Scientist: The target is a eukaryotic HIT domain-containing protein: MENLSLCRRFDKILSKEINATIVYEDDKALAFRDIEPQAPVHVILIPKQRDGLTRLANAEKRHRDILGHLLYVAKKIGEQEKLQEGYRVVINDGPKGCQSTYHLHLHIMGGRQMKWPPG

The starting nanobody, numbered sequentially along its chain, is: QVQLQESGGGLVAAGGSLRLSCAASGNTSNIAYVGWYRQAPGKERELVASISSSGSTKYADSVKGRFTISRDNAKNTVYLAMASLKPEDTAVYYCAAQLRASTDEEGGIFYADVYWGQGTQVTVSS

A model of the two together, with the target as the first chain:
């Protein structure tokens, strides 16, 4: 139930039906600030079309272009957010990866020293 | 920096009409979207309608067919025409502007700050 509700929230952000602070948009991708940031910069980046990408583990060869595009956009977001000293890109996959929303999304986090090891 | 000033609120009988205005001043050339939101006592703020710089509009289901959002670029003003008002439309109405920071060579848009107005009260009496 909560996962379906969170997926609806991404849909509503894509349609602009709810208020989100949008960071980046193109024809394939949308990025917005996390409402509960875990770093001074915490941006969520999603493909506009789910296309079966509920999680990274469901990716197929045909998804290589959108996955490459998302990583490239993550790099552009890092530049726009002035993260020259580094940042972390995270994809949570499945329950042990702490995925709570089953619409593929990347976290871009920075603006502080990131912890090692991750997680 | 952008300042937003709402006006046009007031008391109106059910079935009546009002037109809200959101006048923008300051660095307005980079506004990408303007939205009208409303907040009734004890409820969360909700989107009512929005209009993009290209003129695309969106409406909440509860207002479709009754409310119309429009823009006058010469006056830097966005309007919300409200018709067939119901007591359930009673709320403080806010406008918000999402600014565009830059556009990359591939057509991607980076957005900057969101600015909010102070709000205008709309009261619909039964």
């Amino acid at each position: 139930m909560e996962n379906l509700s969170l997926c609806r929230r991404f849909d509503k952000i894509l349609s602009k039906e709810i208020n989100a602070t949008i960071v980046y948009e193109d024809d394939k991708a949308l990025a917005f600030r996390d409402i509960e940031p875990q770093a001074p910069v915490h941006v969520i980046l999603i493909p506009k079309q789910r296309d079966g990408l509920t999680r990274l583990a469901n990716a197929e060869k045909r998804h290589r272009d959108i996955l490459g595009h998302l990583l490239y956009v993550a790099k552009k977001i890092g530049e726009q957010e002035k993260l020259q000293e580094g940042y972390r890109v995270v994809i949570n996959d499945g329950p042990k990866g702490c995925q709570s929303t089953y619409h593929l999304h990347l976290h871009i986090m920075g603006g502080r020293q990131m912890k090692w090891p991750p997680g | 920096q952008v300042q937003l000033q709402e006006s046009g609120g007031g008391l109106v009988a059910a079935g009546g009409s009002l037109r809200l205005s959101c006048a923008a001043s300051g660095n307005t050339s980079n506004i990408a979207y303007v939205g009208w939101y409303r907040q009734a006592p004890g409820k969360e703020r909700e989107l009512v309608a929005s209009i993009s710089s290209s003129g695309s509009t969106k409406y909440a289901d509860s207002v479709k067919g009754r409310f119309t959002i429009s823009r006058d670029n010469a006056k830097n003003t966005v309007y919300l025409a409200m018709a067939s008002l119901k007591p359930e439309d009673t709320a403080v109405y806010y406008c918000a502007a999402q600014l565009r920071a830059s556009t990359d060579e591939e057509g991607g848009i980076f957005y900057a700050d969101v600015y909010w107005g102070q709000g205008t009260q709309v009261t619909v009496s039964s």

Colleague: All structures and binding effects here come from computation, not measurement.

Scientist: What happens with arginine in place of Gly107, in the binder's CDR3 loop?

Colleague: Predicted binding is reduced. Glycine has no steady target contact, and the variant cannot be placed reliably. The loop may need glycine's flexibility. The starting sequence remains the working design.

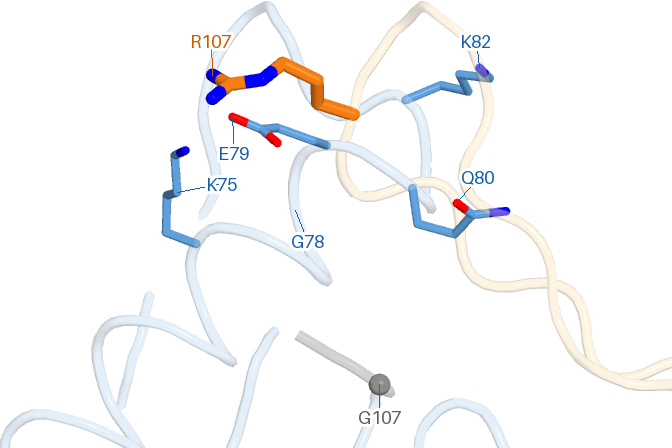
Arginine in place of Gly107, overlaid on the earlier pose near target Glu79 and Gln80, with the old side chain gray, the new orange and the target blue. Dashes in these pictures mark polar contacts in a single prediction; the description keeps to bonds found in a majority of the models.

Scientist: And proline in place of Val114, later in CDR3?

Colleague: The modelled interaction gets stronger, making this the working design. Valine has no steady contact, whereas proline brushes target Thr21, and binder Gln98 gains a hydrogen bond to target Ile22's backbone. Proline's rigid ring may steady the loop.

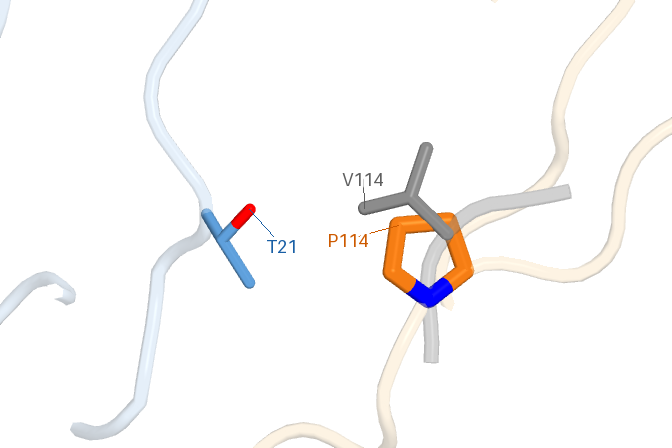
Proline in place of Val114, with target Thr21.

Scientist: What about arginine in place of CDR2's Lys58, with glutamate in place of Ser102, phenylalanine in place of Asp104 and glutamate in place of Gly107?

Colleague: Predicted binding is much weaker, so they are dropped. Binder Asp104 had a hydrogen bond to target Tyr24 and a salt bridge to target Lys76, and phenylalanine's side chain can make neither. The others had only slight contacts. With no reliable pose, blame cannot be assigned.

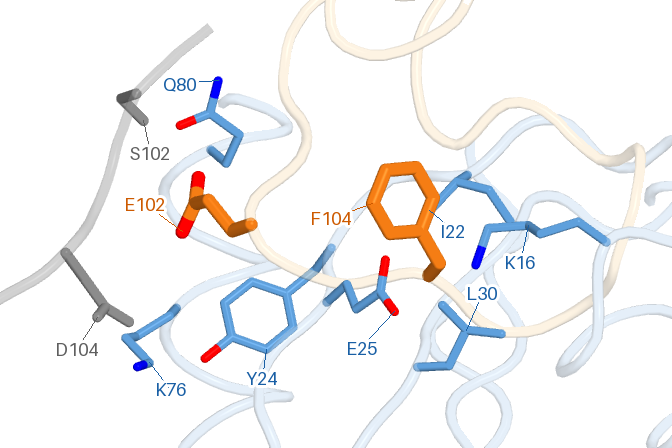
Glutamate in place of Ser102 and phenylalanine in place of Asp104, overlaid on the earlier pose near target Tyr24, Lys76 and Gln80.

Scientist: Suppose we put serine in place of CDR1's Tyr33, phenylalanine in place of both Ile109 and Tyr111, and valine in place of Asp113?

Colleague: Predicted binding is greatly reduced, and the working design stands. Binder residues 109 and 111 had backbone hydrogen bonds to target Glu25 and Val23, along a strand. The variant's pose is uncertain, but valine cannot keep Asp113's salt bridge to target Arg33, which may contribute.

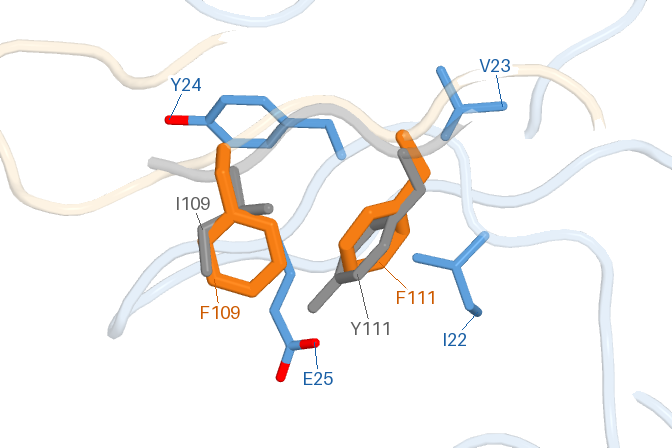
Phenylalanine in place of Ile109 and Tyr111, with target Ile22 through Glu25.

Scientist: What does tyrosine in place of Ile109 do alone?

Colleague: It weakens the modelled interaction and is dropped. Isoleucine bonded to target Glu25 through its backbone, and tyrosine yields no dependable pose. Perhaps a bulky ring disturbs that pairing.

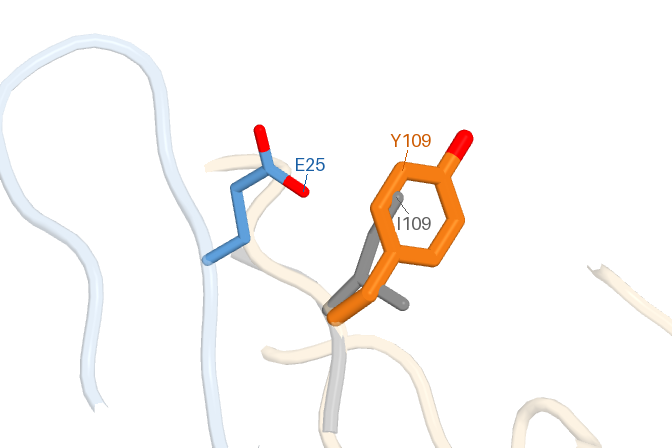
Tyrosine in place of Ile109, with target Glu25.

Scientist: And glutamine in place of Tyr111?

Colleague: Predicted binding is weaker, so tyrosine stays. It rested against target Ile22 while its backbone paired with target Val23. The variant's placement is uncertain, but flexible, polar glutamine probably covers that hydrophobic spot less well.

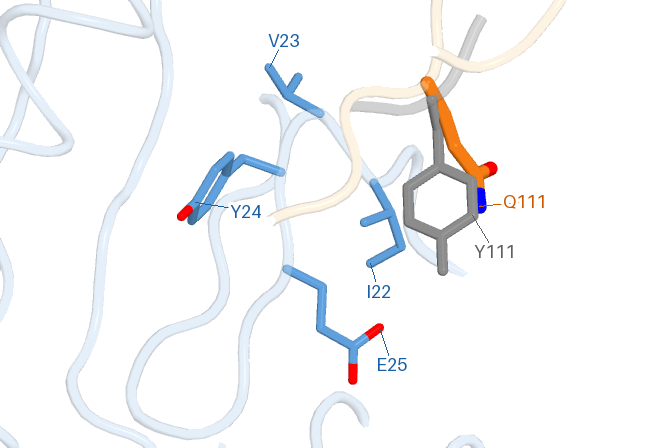
Glutamine in place of Tyr111, with target Ile22 through Glu25.

Scientist: In CDR2, how about aspartate in place of Ser54 and histidine in place of Lys58?

Colleague: Predicted binding is improved, and both join the working design. Lysine only grazed target Lys16, while histidine lies against it and hydrogen-bonds to target Ser15's backbone. Removing a positive charge beside a lysine may also help. Position 54 has no steady contact either way, though neither mutation is tested alone.

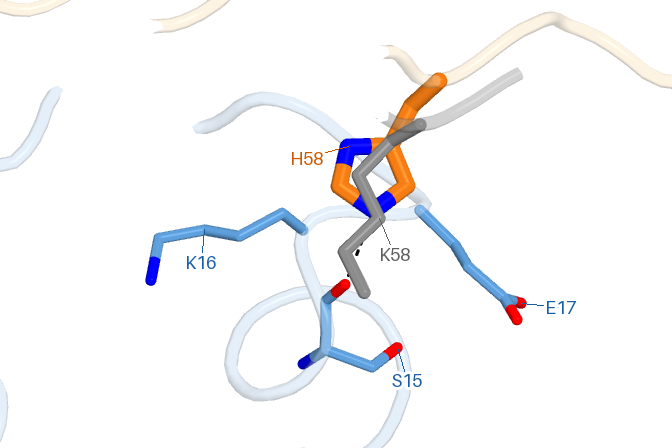
Histidine in place of Lys58, with target Ser15, Lys16 and Glu17.

Scientist: Next, asparagine in place of both Asp104 and Pro114, phenylalanine in place of Gly108 and valine in place of Ile109?

Colleague: The modelled interaction gets much weaker, so none is kept. No trustworthy pose emerges. Possible causes include losing the charge that paired with target Lys76, losing proline's contact with target Thr21, and crowding target Tyr24 through Asp26, which glycine just skimmed.

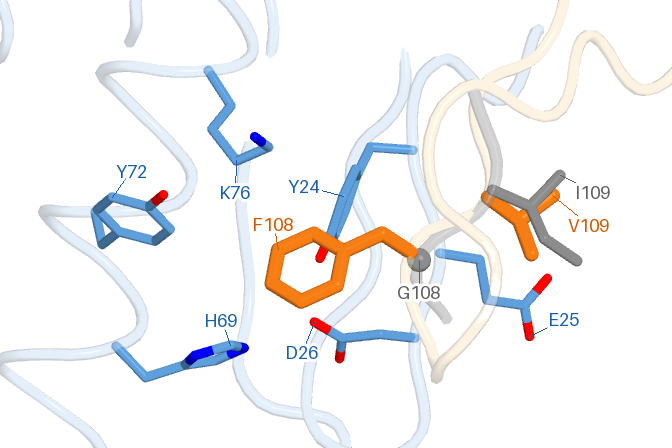
Phenylalanine in place of Gly108 and valine in place of Ile109, with target Tyr24, Glu25 and Asp26.

Scientist: What about tryptophan in place of Tyr111?

Colleague: Predicted binding is reduced, and tyrosine stays. Tryptophan keeps the backbone pairing and spreads from target Ile22 onto Val23 and Tyr24. However, the hydrogen bond tyrosine makes to target Glu25 in this working design disappears, as does binder Gln98's bond to Ile22. The wider contact apparently does not compensate.

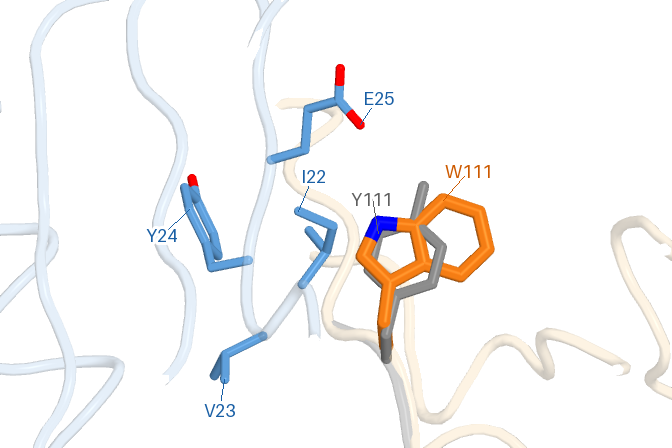
Tryptophan in place of Tyr111, with target Ile22 through Glu25.

Scientist: And isoleucine in place of Tyr111?

Colleague: Predicted binding is far weaker, so it too is dropped. The target Ile22 contact and Val23 pairing survive, and binder Gln98 gains contact with target Thr21, but the bond to target Glu25 goes. Hydrophobicity alone seems insufficient, and tyrosine's shape probably matters.

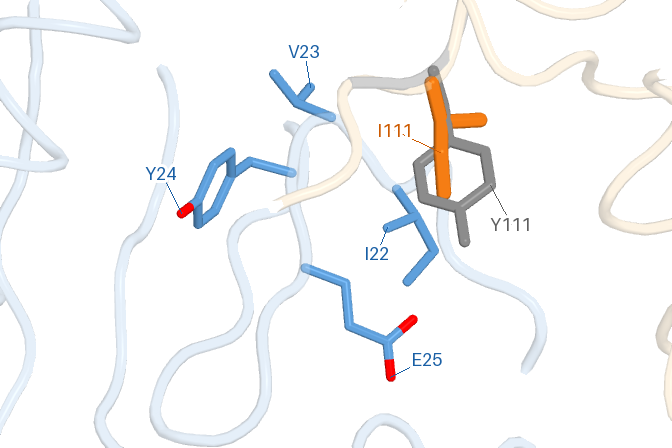
Isoleucine in place of Tyr111, with target Ile22 through Glu25.

Scientist: How does glutamate in place of Phe110 fare with valine in place of Tyr111?

Colleague: Predicted binding falls sharply, and both are discarded. Binder Phe110 nestled among target Tyr24 and the helix residues Lys76, Ile77 and Gln80. The new pose is unresolved, but putting a charge in that partly hydrophobic site while removing the neighbouring ring is probably costly.

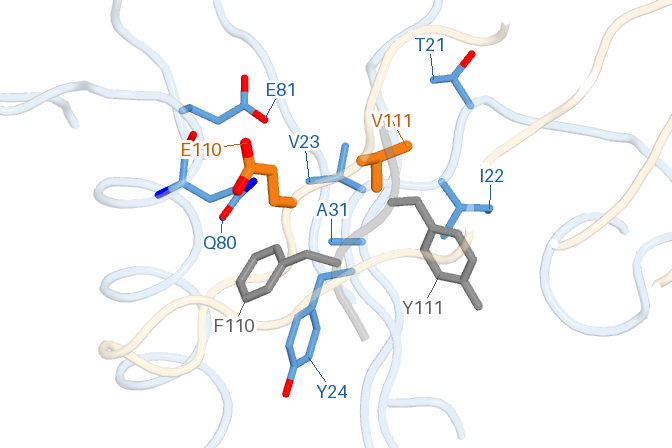
Glutamate in place of Phe110 and valine in place of Tyr111, overlaid on the earlier pose near target Ile22, Tyr24 and Gln80.

Scientist: Now aspartate in place of Tyr33, serine in place of Gln98, alanine in place of Gly108 and tryptophan in place of Tyr111?

Colleague: The modelled interaction gets far weaker, leaving the working design as it is. There is no reliable pose to interpret. Tryptophan was already unfavorable alone, and serine may be too short to reach target Ile22's backbone as glutamine did.

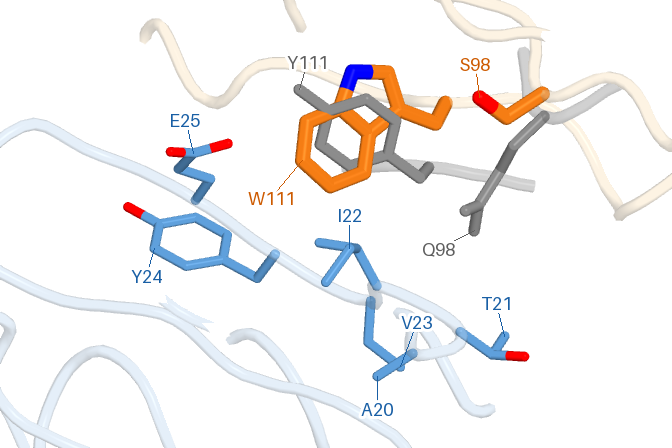
Serine in place of Gln98 and tryptophan in place of Tyr111, overlaid on the earlier pose near target Ala20 through Glu25.

Scientist: What about tyrosine in place of Gln98, early in CDR3?

Colleague: Predicted binding is weaker, so glutamine remains. Tyrosine trades the hydrogen bond to target Ile22's backbone for one to target Asn19, which binder Trp116 now also touches. Binder His58 loses its packing with target Lys16, suggesting an unhelpful shift.

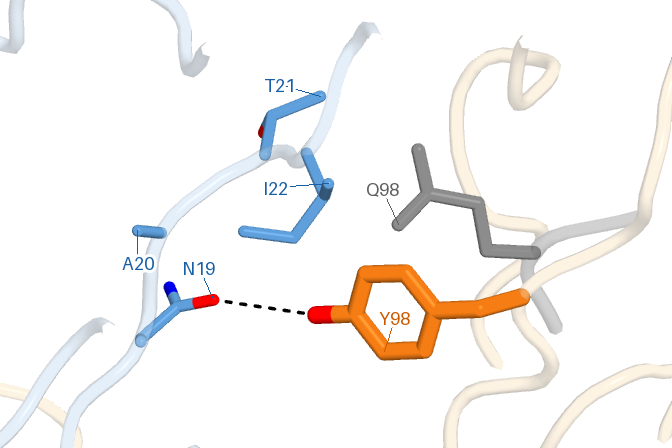
Tyrosine in place of Gln98, with target Asn19 through Ile22.

Scientist: And phenylalanine in place of Tyr59, in CDR2?

Colleague: Predicted binding is essentially unchanged, and the mutation is not kept. Neither ring has steady target contact. Binder His58 gains a hydrogen bond to target Glu17's backbone without evident benefit.

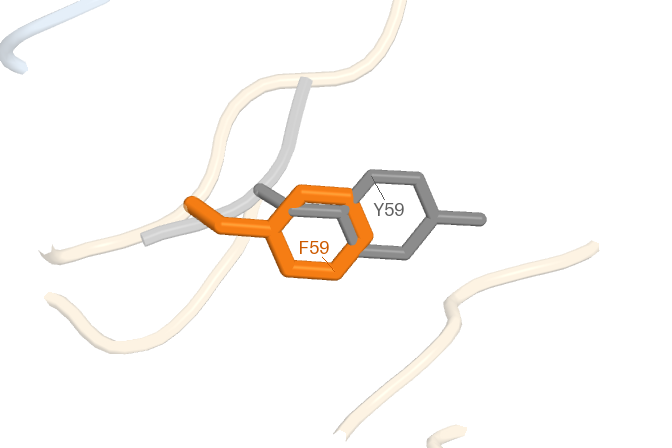
Phenylalanine in place of Tyr59, with no target residue close enough to draw.

Scientist: What comes of phenylalanine in place of Tyr33, leucine in place of Ala101, threonine in place of Ile109 and serine in place of Ala112?

Colleague: Predicted binding is greatly improved, and all four enter the working design. Binder positions 33, 101 and 112 had no steady contacts. Now Phe33 lies against target Lys16, Leu101 grazes target Gln80 and Ser112 grazes target Ile22. Thr109 keeps the backbone pairing, and binder Phe110 extends to target Val23.

Binder Glu106 loses its salt bridge to target Lys76, and Tyr111 its bond to target Glu25, so neither appears essential. Better packing may outweigh them, but no single mutation can be credited.

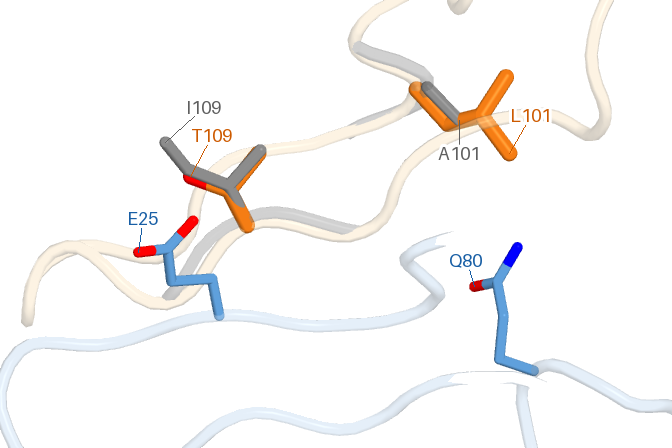
Threonine in place of Ile109 and leucine in place of Ala101, with target Glu25 and Gln80.

Scientist: Then aspartate in place of Gly107, serine in place of Gly108, leucine in place of Phe110 and arginine in place of Asp113?

Colleague: The modelled interaction gets much weaker, and none carries forward. The pose is uncertain. Leucine may underfill Phe110's site, and arginine would face target Arg33 with a like charge where a salt bridge stood.

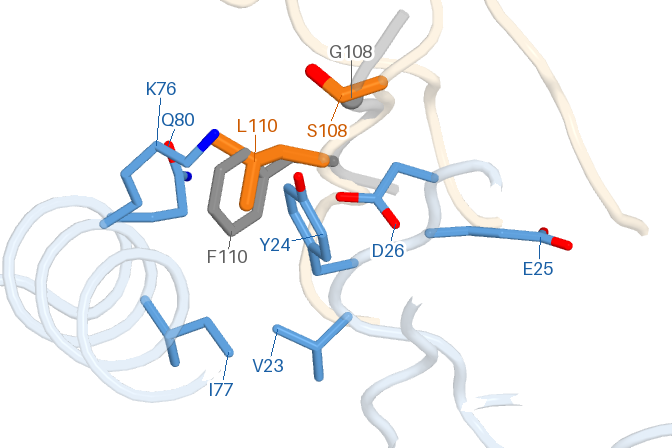
Leucine in place of Phe110 and serine in place of Gly108, with target Tyr24, Lys76, Ile77 and Gln80.

Scientist: What if tyrosine returns in place of Phe33, lysine in place of His58 and isoleucine in place of Thr109, alongside tyrosine in place of Gln98?

Colleague: Predicted binding is greatly reduced, so the working design holds. Binder positions 33 and 58 let go of target Lys16, and the hydrogen bonds to the target's Ser15 and Ile22 backbones vanish. Position 109 still pairs with target Glu25, and binder Asp104 regains its bond to target Tyr24, apparently too little to compensate.

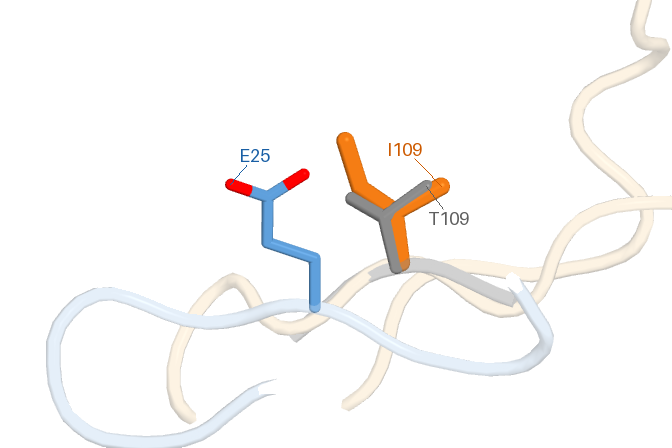
Isoleucine in place of Thr109, with target Glu25.

Scientist: And aspartate in place of Gly107 with alanine in place of Gly108?

Colleague: Predicted binding is weaker, and the glycines stay. Alanine sits more firmly against target Tyr24 than glycine did, but aspartate brings a negative charge near target Glu25, Asp26 and Asp27. Binder Glu105 takes over Asp104's salt bridge to target Lys76, and Tyr111 rebonds to Glu25. Repulsion or reduced loop flexibility could explain the loss.

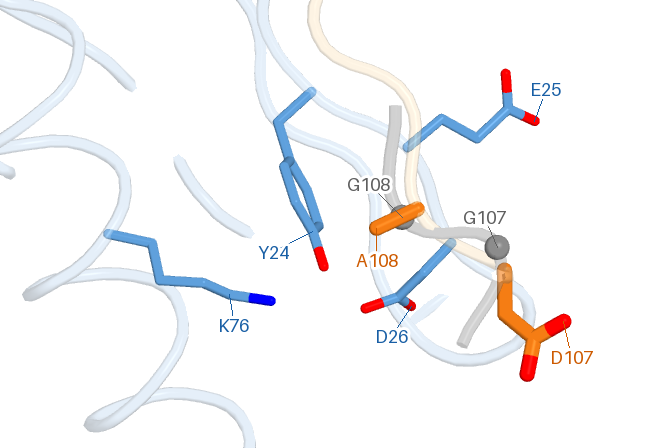
Aspartate in place of Gly107 and alanine in place of Gly108, with target Tyr24, Glu25, Asp26 and Lys76.

Scientist: Which design is best overall?

Colleague: The one carrying Phe33, Asp54, His58, Leu101, Thr109, Ser112 and Pro114. Its predicted binding is much stronger than the start's, with moderate confidence in the interface. Its sequence is: QVQLQESGGGLVAAGGSLRLSCAASGNTSNIAFVGWYRQAPGKERELVASISSDGSTHYADSVKGRFTISRDNAKNTVYLAMASLKPEDTAVYYCAAQLRLSTDEEGGTFYSDPYWGQGTQVTVSS

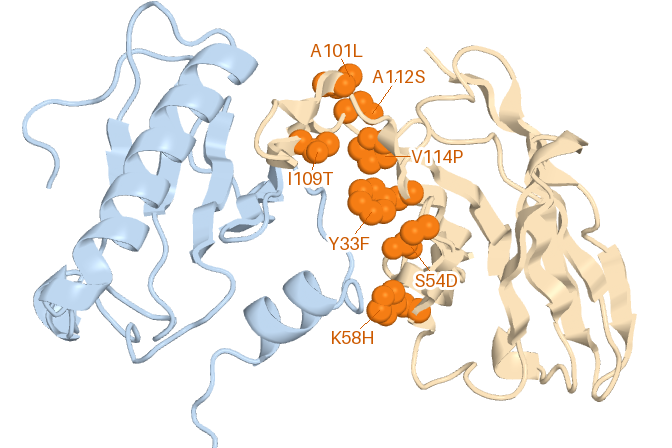
The final complex, with the target pale blue, the binder pale orange and the changed side chains as orange spheres.

Scientist: So what does this target want from a binder?

Colleague: The predictions favor a CDR3 whose backbone pairs with target Val23 and Glu25, through binder Tyr111 and compact Thr109. Aromatic Phe110 fills the site between strand and helix, Tyr111 covers target Ile22, and Gln98's amide reaches that residue's backbone. Acidic side chains at binder 104 and 113 meet target Lys76 and Arg33, while Pro114 rests on target Thr21. Binder Phe33 and His58 offer rings to target Lys16, and framework Tyr37 contacts target Asn19.

They disfavor replacing binder Tyr111, putting tyrosine at 98 or 109, and putting arginine at 107. On evidence from combined mutations only, it also seems best to keep Gly108, Phe110 and those two acidic side chains.